Mutations in a minibinder against a HEAT repeat domain-containing protein

The target is a HEAT repeat domain-containing protein from Hyphomicrobiales.

Target sequence: MYIEKDALVGRCEPVSARVVRAAHLARQCVDQHQPDQVRAQAEAALTLLLDDPSPKVRMAMADVLSTSVHSPLHIVTALVADQPEVAGYILARSTLLNDADLIDRVAYGAPTMQVLIAARPHVSFAVSAAIAELGSNDAVD

Starting binder sequence: MSASQEWKVRIYPVYRRARREVLETAAGTDEEIARLIRSRISPEVPLSDEEIRELVRWLLLGLSL

Modelled complex:
């Protein structure tokens, strides 16, 4: 089987077209009405897009994936480790991150990460306690 | 998290290296990609033959779109 190199590098498409495709693939990936083969192909394509050079492309998939419980864990894990503009979607919205992940981000993340986590519609008691305890250390300074 | 999800999380850095090697070497077939993984990656990261086949399958599946 031969790989088409143009598909690998993405240089044949402008950023705006790649943004639209990333969002579309993310929707296919998490849509439980799609056949298993379609979802697996979309997941594999999104896995390649984690290395797209444009943060706008990675933001587009993060935006869609951040609101679904069906998002592939390895993709969410990579996106939350991405630069703040990308990771912010996951940190503010995703229910796939466990309390330990969120508490680590409160304890060791930049102040913007703490704000994003605090802004989630629902936080556990453990996460809430960590925000109250670790966030107040900034007030001492 | 299922065994497949756990494996994908664990293996993702290796997958990412394999992707870069494919782009840099113009490897075009599944046999060429498997050989590339065995020669460039397996000496540093122990991989079973089954894991190599699954990495190749995963890369090719993503490129089919």
């Amino acid at each position: 089987m031969y790989i088409e190199k143009d598909a690998l590098v993405g240089r044949c498409e402008p950023v705006s077209a790649r943004v639209v495709r990333a969002a579309h693939l993310a929707r296919q990936c998490v849509d439980q009405h799609q056949p298993d083969q379609v979802r697996a192909q979309a997941e594999a394509a999104l896995t390649l897009l984690l290395d797209d050079p444009s943060p706008k492309v990675r933001m587009a998939m993060a935006d869609v994936l951040s609101t679904s419980v069906h998002s592939p864990l390895h993709i969410v894990t990579a996106l939350v480790a991405d630069q703040p503009e990308v990771a912010g979607y996951i940190l503010a919205r995703s229910t796939l991150l466990n309390d330990a992940d969120l508490i680590d981000r409160v304890a060791y993340g930049a102040p913007t990460m703490q704000v994003l986590i605090a802004a989630r519609p629902h936080v556990s008691f453990a996460v809430s306690a960590a925000i109250a305890e670790l966030g107040s250390n900034d007030a001492v300074d | 998290m299922s065994a497949s999800q756990e494996w994908k999380v664990r293996i993702y850095p290796v997958y990412r290296r394999a992707r870069r090697e494919v782009l840099e070497t113009a490897a075009g077939t599944d046999e060429e990609i498997a050989r590339l993984i065995r020669s460039r990656i397996s000496p540093e990261v122990p991989l079973s033959d089954e894991e190599i086949r699954e990495l190749v399958r995963w890369l090719l599946l993503g490129l089919s779109l």

All structures and outcomes here are computed, and none has been checked by experiment.

The first trial makes the mutation E21L in the binder's first helix, where the glutamate has no lasting contact with the target. Predicted affinity increases, and this variant becomes the parent sequence. The leucine forms no stable contact either, so the interface does not explain the gain, though an effect on the binder's own helix is possible.

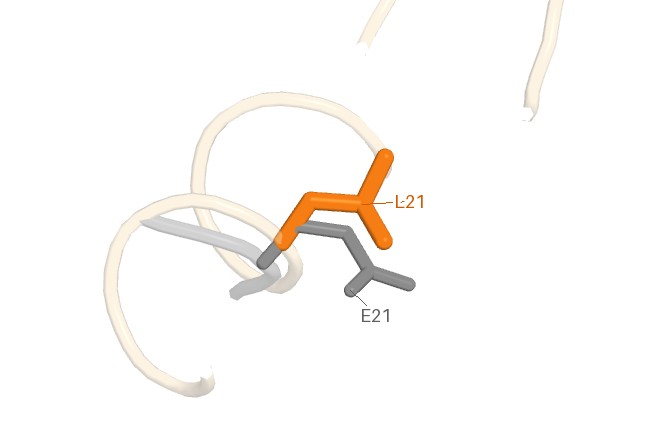
E21L, with no target residue near enough to draw; close-ups show old side chains in gray, new ones in orange and target residues in blue. These views use one predicted model apiece and draw its polar contacts as dashes; the text follows the consensus of the predictions, so the two can differ.

Trial 2 combines R19F, A27K and S64L. R19, in the first helix, lies against target L8, L48 and D51, with a hydrogen bond to the L8 backbone and a salt bridge to D51. A27, in a loop, and S64, in the third helix, only graze target K5 and Q41 respectively. The variant is predicted to bind much worse. F19 still meets L48 and D51, K27 reaches target Y2 and E4, L64 reaches target M1, and the binder's loop gains backbone hydrogen bonds to target K5 and I3. Losing the arginine's polar bonds may outweigh these additions, but no mutation is isolated.

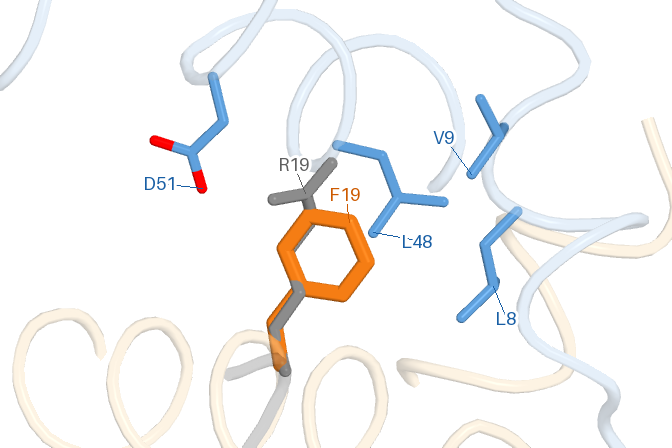
R19F beside target L8, V9, L48 and D51.

In trial 3, I11L changes a first-helix residue that has no persistent target contact. This is expected to hurt. L11 also stays off the target, while binder V22 and L63 pick up contacts with target L8 and A7. Nothing in these contacts accounts for the decline.

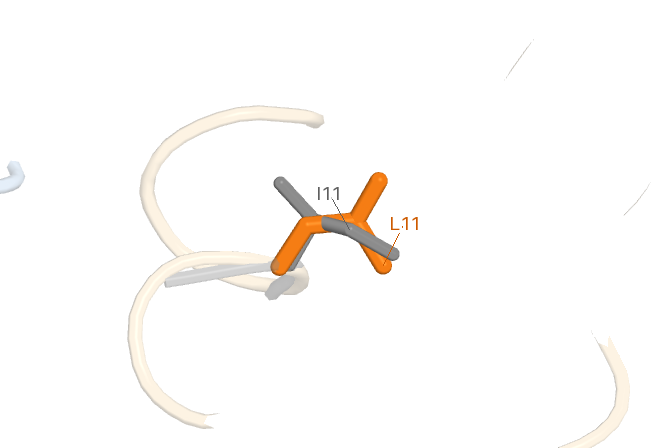
I11L, with no target residue close enough to appear.

Trial 4 tests G62A in the third helix, where the glycine brushes target A44, A45 and L48. The mutation is predicted to diminish binding. A62 rests on L48, but the binder shifts: its W58 loses target A44 and T47, and its L61 loses Q41, while its L65 gains A44. The helices probably sit so close here that even a methyl group displaces the neighbors.

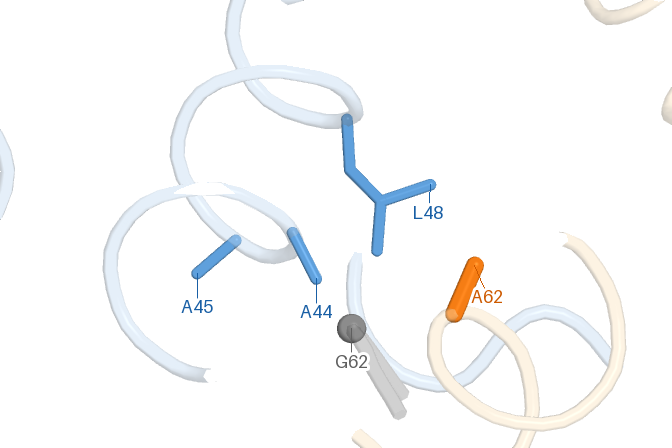
G62A facing target A44, A45 and L48.

Trial 5 brings together Y12R, V22E and S64T. In the first helix, Y12 lies on target T47, L50 and A78, and the backbone of V22 hydrogen-bonds to target K5; S64 skims target Q41. Predicted affinity decreases sharply, and no reliable bound arrangement emerges. A charged arginine seems ill suited to the largely nonpolar patch under Y12, although the other mutations may contribute.

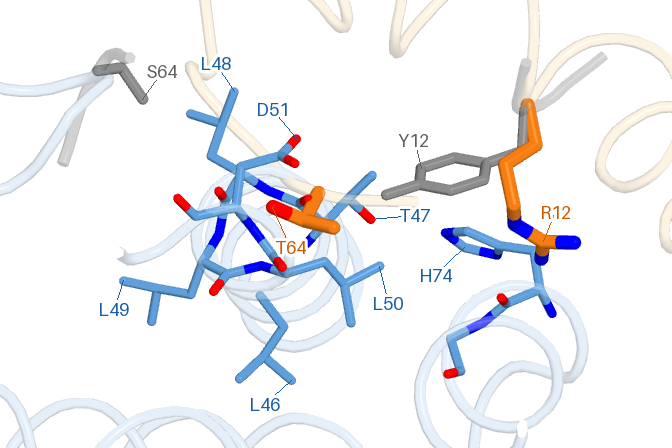
Y12R and S64T laid onto the parent's pose, with target residues including T47, L50, D51 and H74.

Trial 6 makes Y12F, R16S and R19E along the first helix. Y12 covers target T47, L50 and A78, both arginines form salt bridges with target D51, and R19 also contacts target L8 and L48. Together the mutations are expected to hurt badly. The binder cannot be placed with confidence, plausibly because D51 loses its positive partners and is offered a like charge instead. The result says little about the milder Y12F.

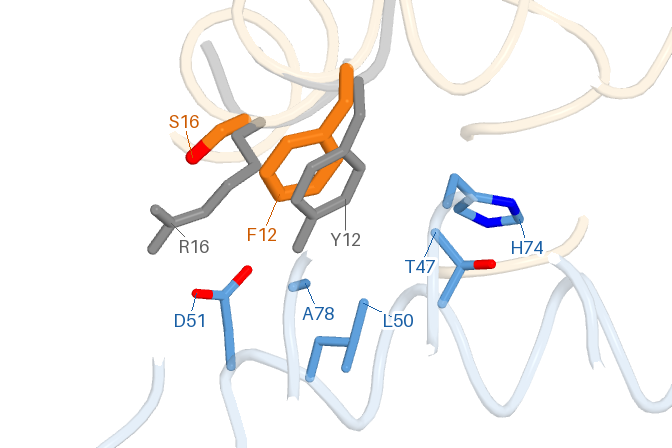
Y12F and R16S overlaid on the parent's pose near target T47, L50, D51, H74 and A78.

Trial 7 is S42G, at a second-helix serine that keeps no regular contact with the target. Predicted affinity is essentially unchanged, and the parent sequence is retained. The glycine stays clear of the target too, which fits a position with little role in recognition.

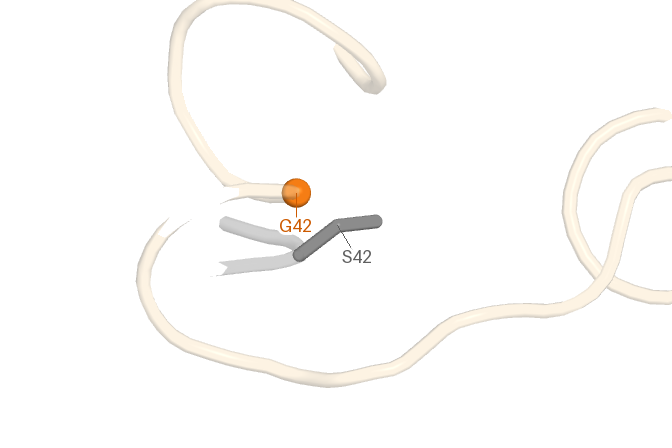
S42G, with no target residue within drawing distance.

Trial 8 introduces V9D, A26P and L59Y. Binder V9, in the first helix, sits against target L73 and H74, while A26 in the loop and L59 in the third helix lightly touch target K5 and L48 respectively. The combination is predicted to diminish binding greatly, and the modelled complex is uncertain. Aspartate would be costly to bury against a leucine, proline restricts the loop, and tyrosine adds bulk, so any of them could be responsible.

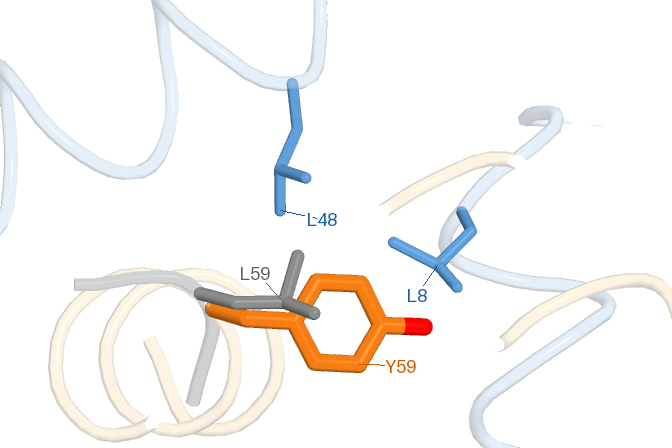
L59Y superimposed on the parent's pose beside target L8 and L48.

Trial 9 joins Y12M to two third-helix mutations, L59V and L61T. Y12 rests on target T47, L50 and A78, L59 grazes target L48, and L61 covers target A40, Q41 and A44. This variant is predicted to bind far worse, with no dependable placement on the target. Giving up a ring and shortening two leucines probably thins the nonpolar packing, though their shares cannot be separated.

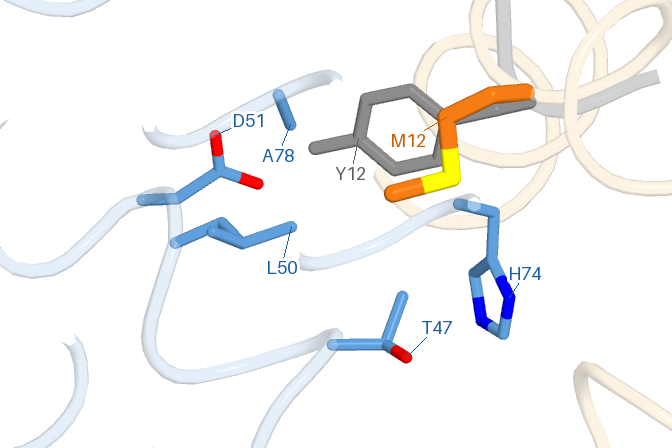
Y12M among target T47, L50, D51, H74 and A78.

Trial 10 changes only Y15I, at a first-helix tyrosine lying across target T47 and L48. There is a large decrease in predicted affinity, and the binding mode becomes uncertain. Isoleucine is hydrophobic but shorter and branched near the backbone, so it likely cannot cover the surface that a flat ring does.

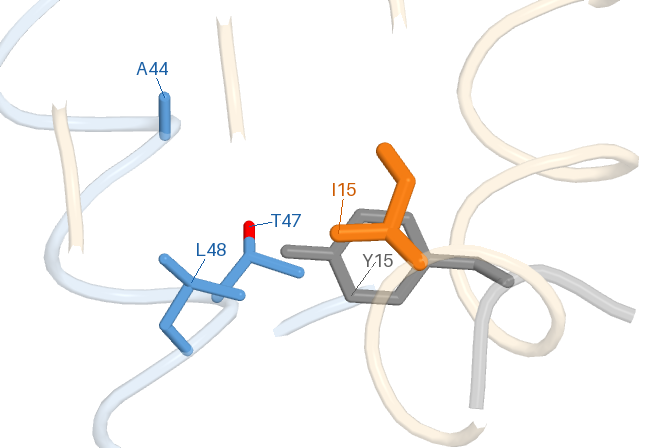
Y15I next to target A44, T47 and L48.

Trial 11 groups Y12R, T25Y and G62H. Y12 contacts target T47, L50 and A78, T25 at the end of the first helix makes a backbone hydrogen bond to target K5, and G62 lies just over target A44, A45 and L48. The set is expected to hurt severely, and no convincing complex forms in the model. Histidine may crowd a site where alanine already shifted the binder, and the charge at position 12 is again a suspect.

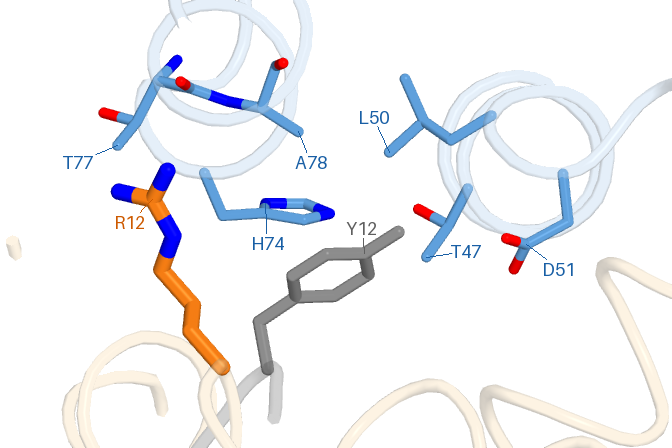
Y12R placed on the parent's pose, with nearby target residues including T47, L50, H74 and A78.

In trial 12, A26G removes the methyl group from a loop residue that only brushes target K5. Predicted binding stays about level, so the mutation is not carried forward. G26 has no consistent target contact, suggesting that the alanine's light touch adds little.

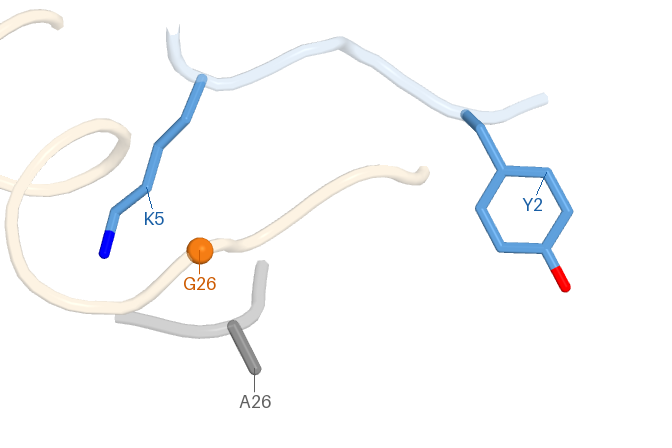
A26G near target Y2 and K5.

Trial 13 puts L59P into the third helix, where the leucine has only marginal contact with target L48. The binder is predicted to bind much worse and has no well-defined position on the target. Proline lacks the backbone NH needed for helical hydrogen bonding, so it probably distorts the helix that presents binder W58, L60 and L61.

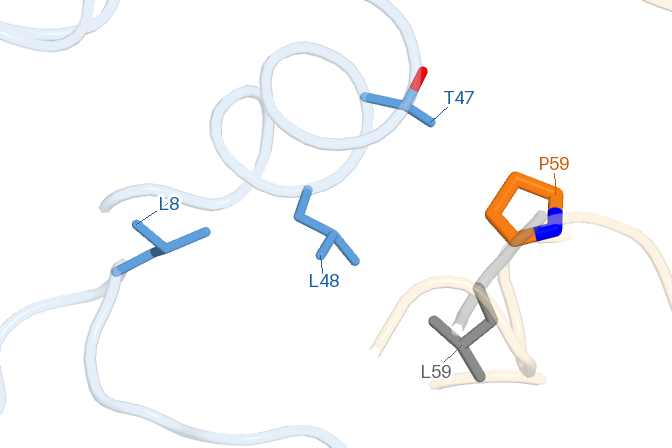
L59P with target L8, T47 and L48.

Trial 14 combines Y15F, S64T and L65T. Y15 lies on target T47 and L48, S64 grazes target Q41, and L65, the binder's terminal residue, rests against target Q41 and A45. The combination is predicted to boost binding, and all three mutations enter the parent sequence alongside E21L. F15 keeps the tyrosine's contacts, T64 brushes target Y2, and T65 holds Q41 and A45 while adding a backbone hydrogen bond to target R21. Elsewhere, binder R16 settles against target D51, G28 pairs its backbone with that of target I3, and D30 meets target M1. Keeping the ring while gaining hydrogen bonds may explain the improvement, but no single mutation can be credited.

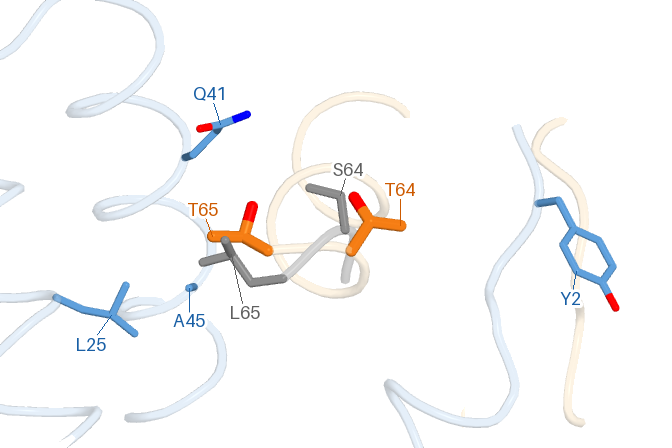
L65T and S64T with target Y2, L25, Q41 and A45.

Trial 15 tests R16S alone, at the first-helix arginine that lies against target D51 and forms a salt bridge with it. Predicted affinity decreases steeply, and the model offers no trustworthy complex. Serine is short and uncharged, so the lost salt bridge is the likely cause. This mutation might have been enough to account for trial 6.

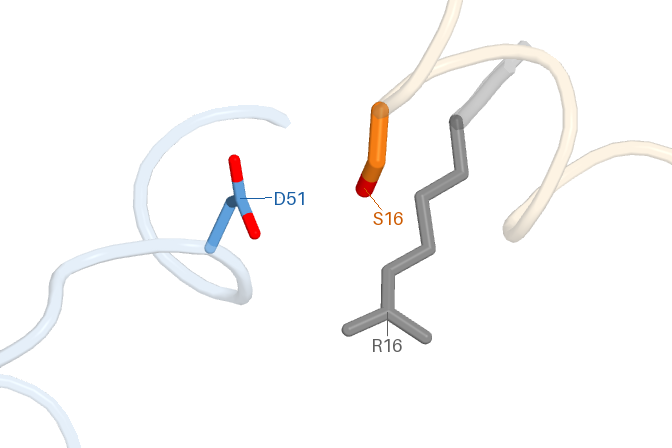
R16S opposite target D51.

Trial 16 makes A27S, G62S and T65A. Binder A27 now skims target I3, G62 brushes target A44, A45 and L48, and T65 contacts target Q41 and A45 and hydrogen-bonds to R21. These mutations are predicted to diminish binding substantially. S27 grazes target K5, S62 presses on A44 and L48, and A65 keeps only Q41. Binder G28 loses its bond to I3, L61 leaves target A40, and R16 loses packing against target D51. Crowding at position 62 would fit the earlier substitutions there, though T65A may also matter.

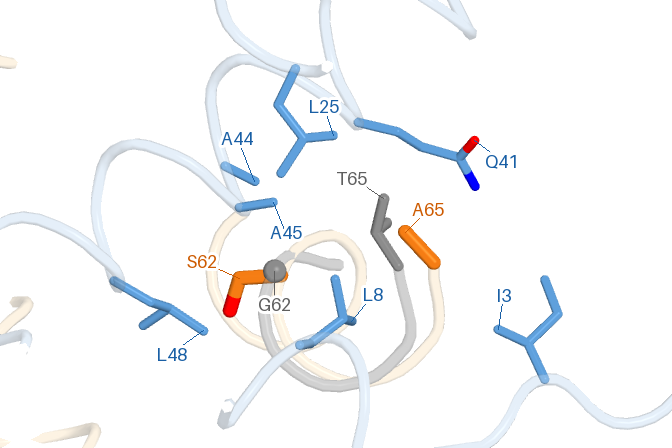
T65A and G62S among target residues including Q41, A44, A45 and L48.

Trial 17 applies K8R, L59Y and L63F. Binder K8, in the first helix, contacts target H74 and forms a salt bridge with target E43. In the third helix, L59 lightly touches target L48, and L63 sits against target I3 and L48. The variant is predicted to bind far worse, and its placement is unreliable. Since arginine preserves the charge, crowding by the new rings is a reasonable but unproven explanation.

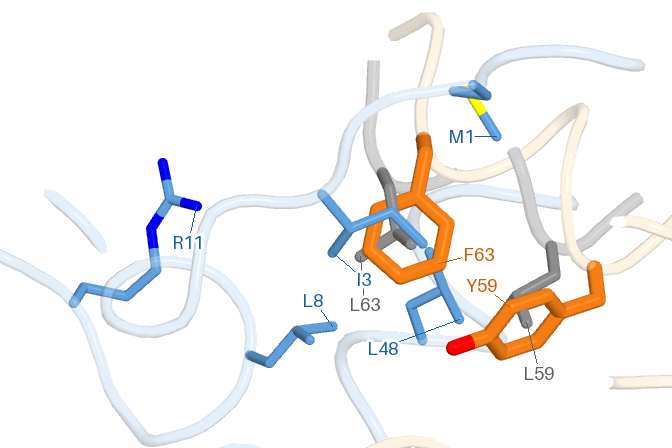
L63F and L59Y near target M1, I3, L8, R11 and L48.

Trial 18 is T29L, at a loop threonine in slight contact with target M1. It is expected to hurt greatly, leaving no credible bound pose. So faint a contact does not explain the loss. A threonine just before a helix often caps it, and this one may also shape the loop that holds binder G28 and D30 against the target.

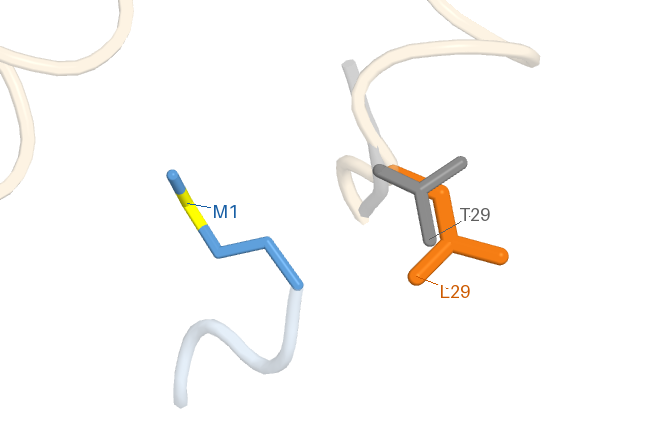
T29L beside target M1.

Trial 19 combines T29L, D30N and L61S. T29 grazes target M1, D30 at the start of the second helix lies against M1 and hydrogen-bonds to its backbone, and L61 covers target A40, Q41 and A44. Predicted affinity decreases markedly, with no confidently modelled complex. Serine would leave much of that patch bare, but T29L alone gives a similar result, so the other mutations cannot be judged.

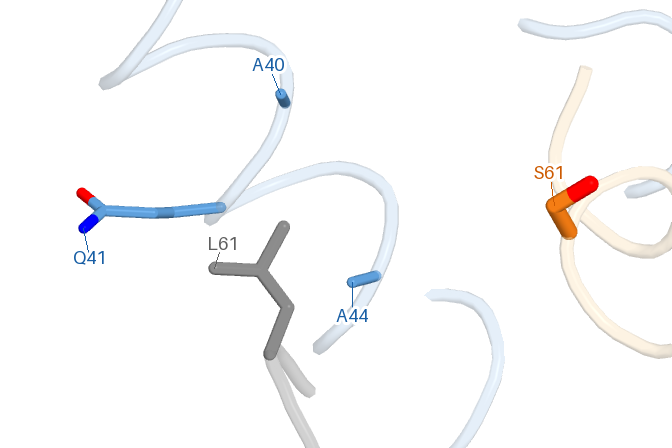
L61S laid onto the parent's pose beside target A40, Q41 and A44.

The best design is the parent sequence from trial 14, carrying Y15F, E21L, S64T and L65T. It is predicted to bind far better than the starting binder, and its interface is modelled with confidence.

Final binder sequence: MSASQEWKVRIYPVFRRARRLVLETAAGTDEEIARLIRSRISPEVPLSDEEIRELVRWLLLGLTT

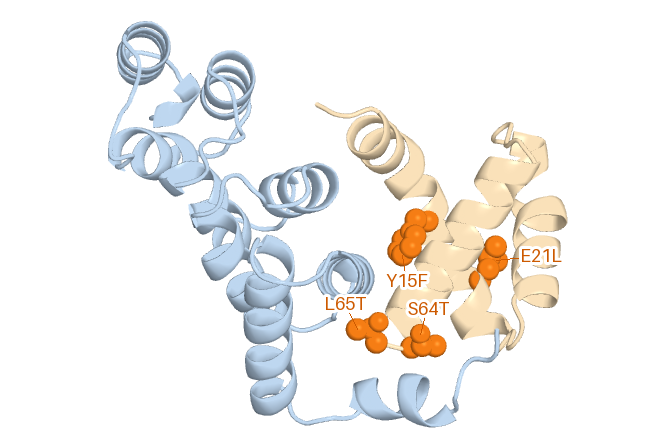
The final complex, with the target in pale blue, the binder in pale orange and side chains that differ from the start as orange spheres.

The predictions favor a binder that covers the target's helical surface from A40 to D51 with nonpolar side chains and meets its acidic residues with positive ones. The clearest preferences are an aromatic ring at binder position 15 over target T47 and L48, arginine at 16 against target D51, and glycine at 62, where the helices approach closely. Threonine at 29 is also worth keeping, probably for the shape of the loop.

The rest of the interface is supported by modelled contacts and combined mutations. Binder Y12 covers target T47, L50 and A78, R19 lies by L48 and D51, K8 pairs with E43, and V9 meets L73 and H74. Leucines at binder positions 61 and 63 cover target A40, Q41 and A44, and I3 and L48, respectively. Binder M1, L23, W58 and L60 add nonpolar packing but were never varied. At the edges, binder G28, D30 and T65 make backbone hydrogen bonds to target I3, M1 and R21.

The predictions argue against removing positive charge near target D51, replacing the ring at binder position 15 with isoleucine, enlarging position 62 or putting proline in the third helix. With less certainty, they disfavor charges at binder positions 9 and 12, rings at 59 and 63, and small polar residues at 61. Glycine appears tolerated at binder positions 26 and 42, but positions 11 and 21 show that residues without a target contact can still change predicted affinity.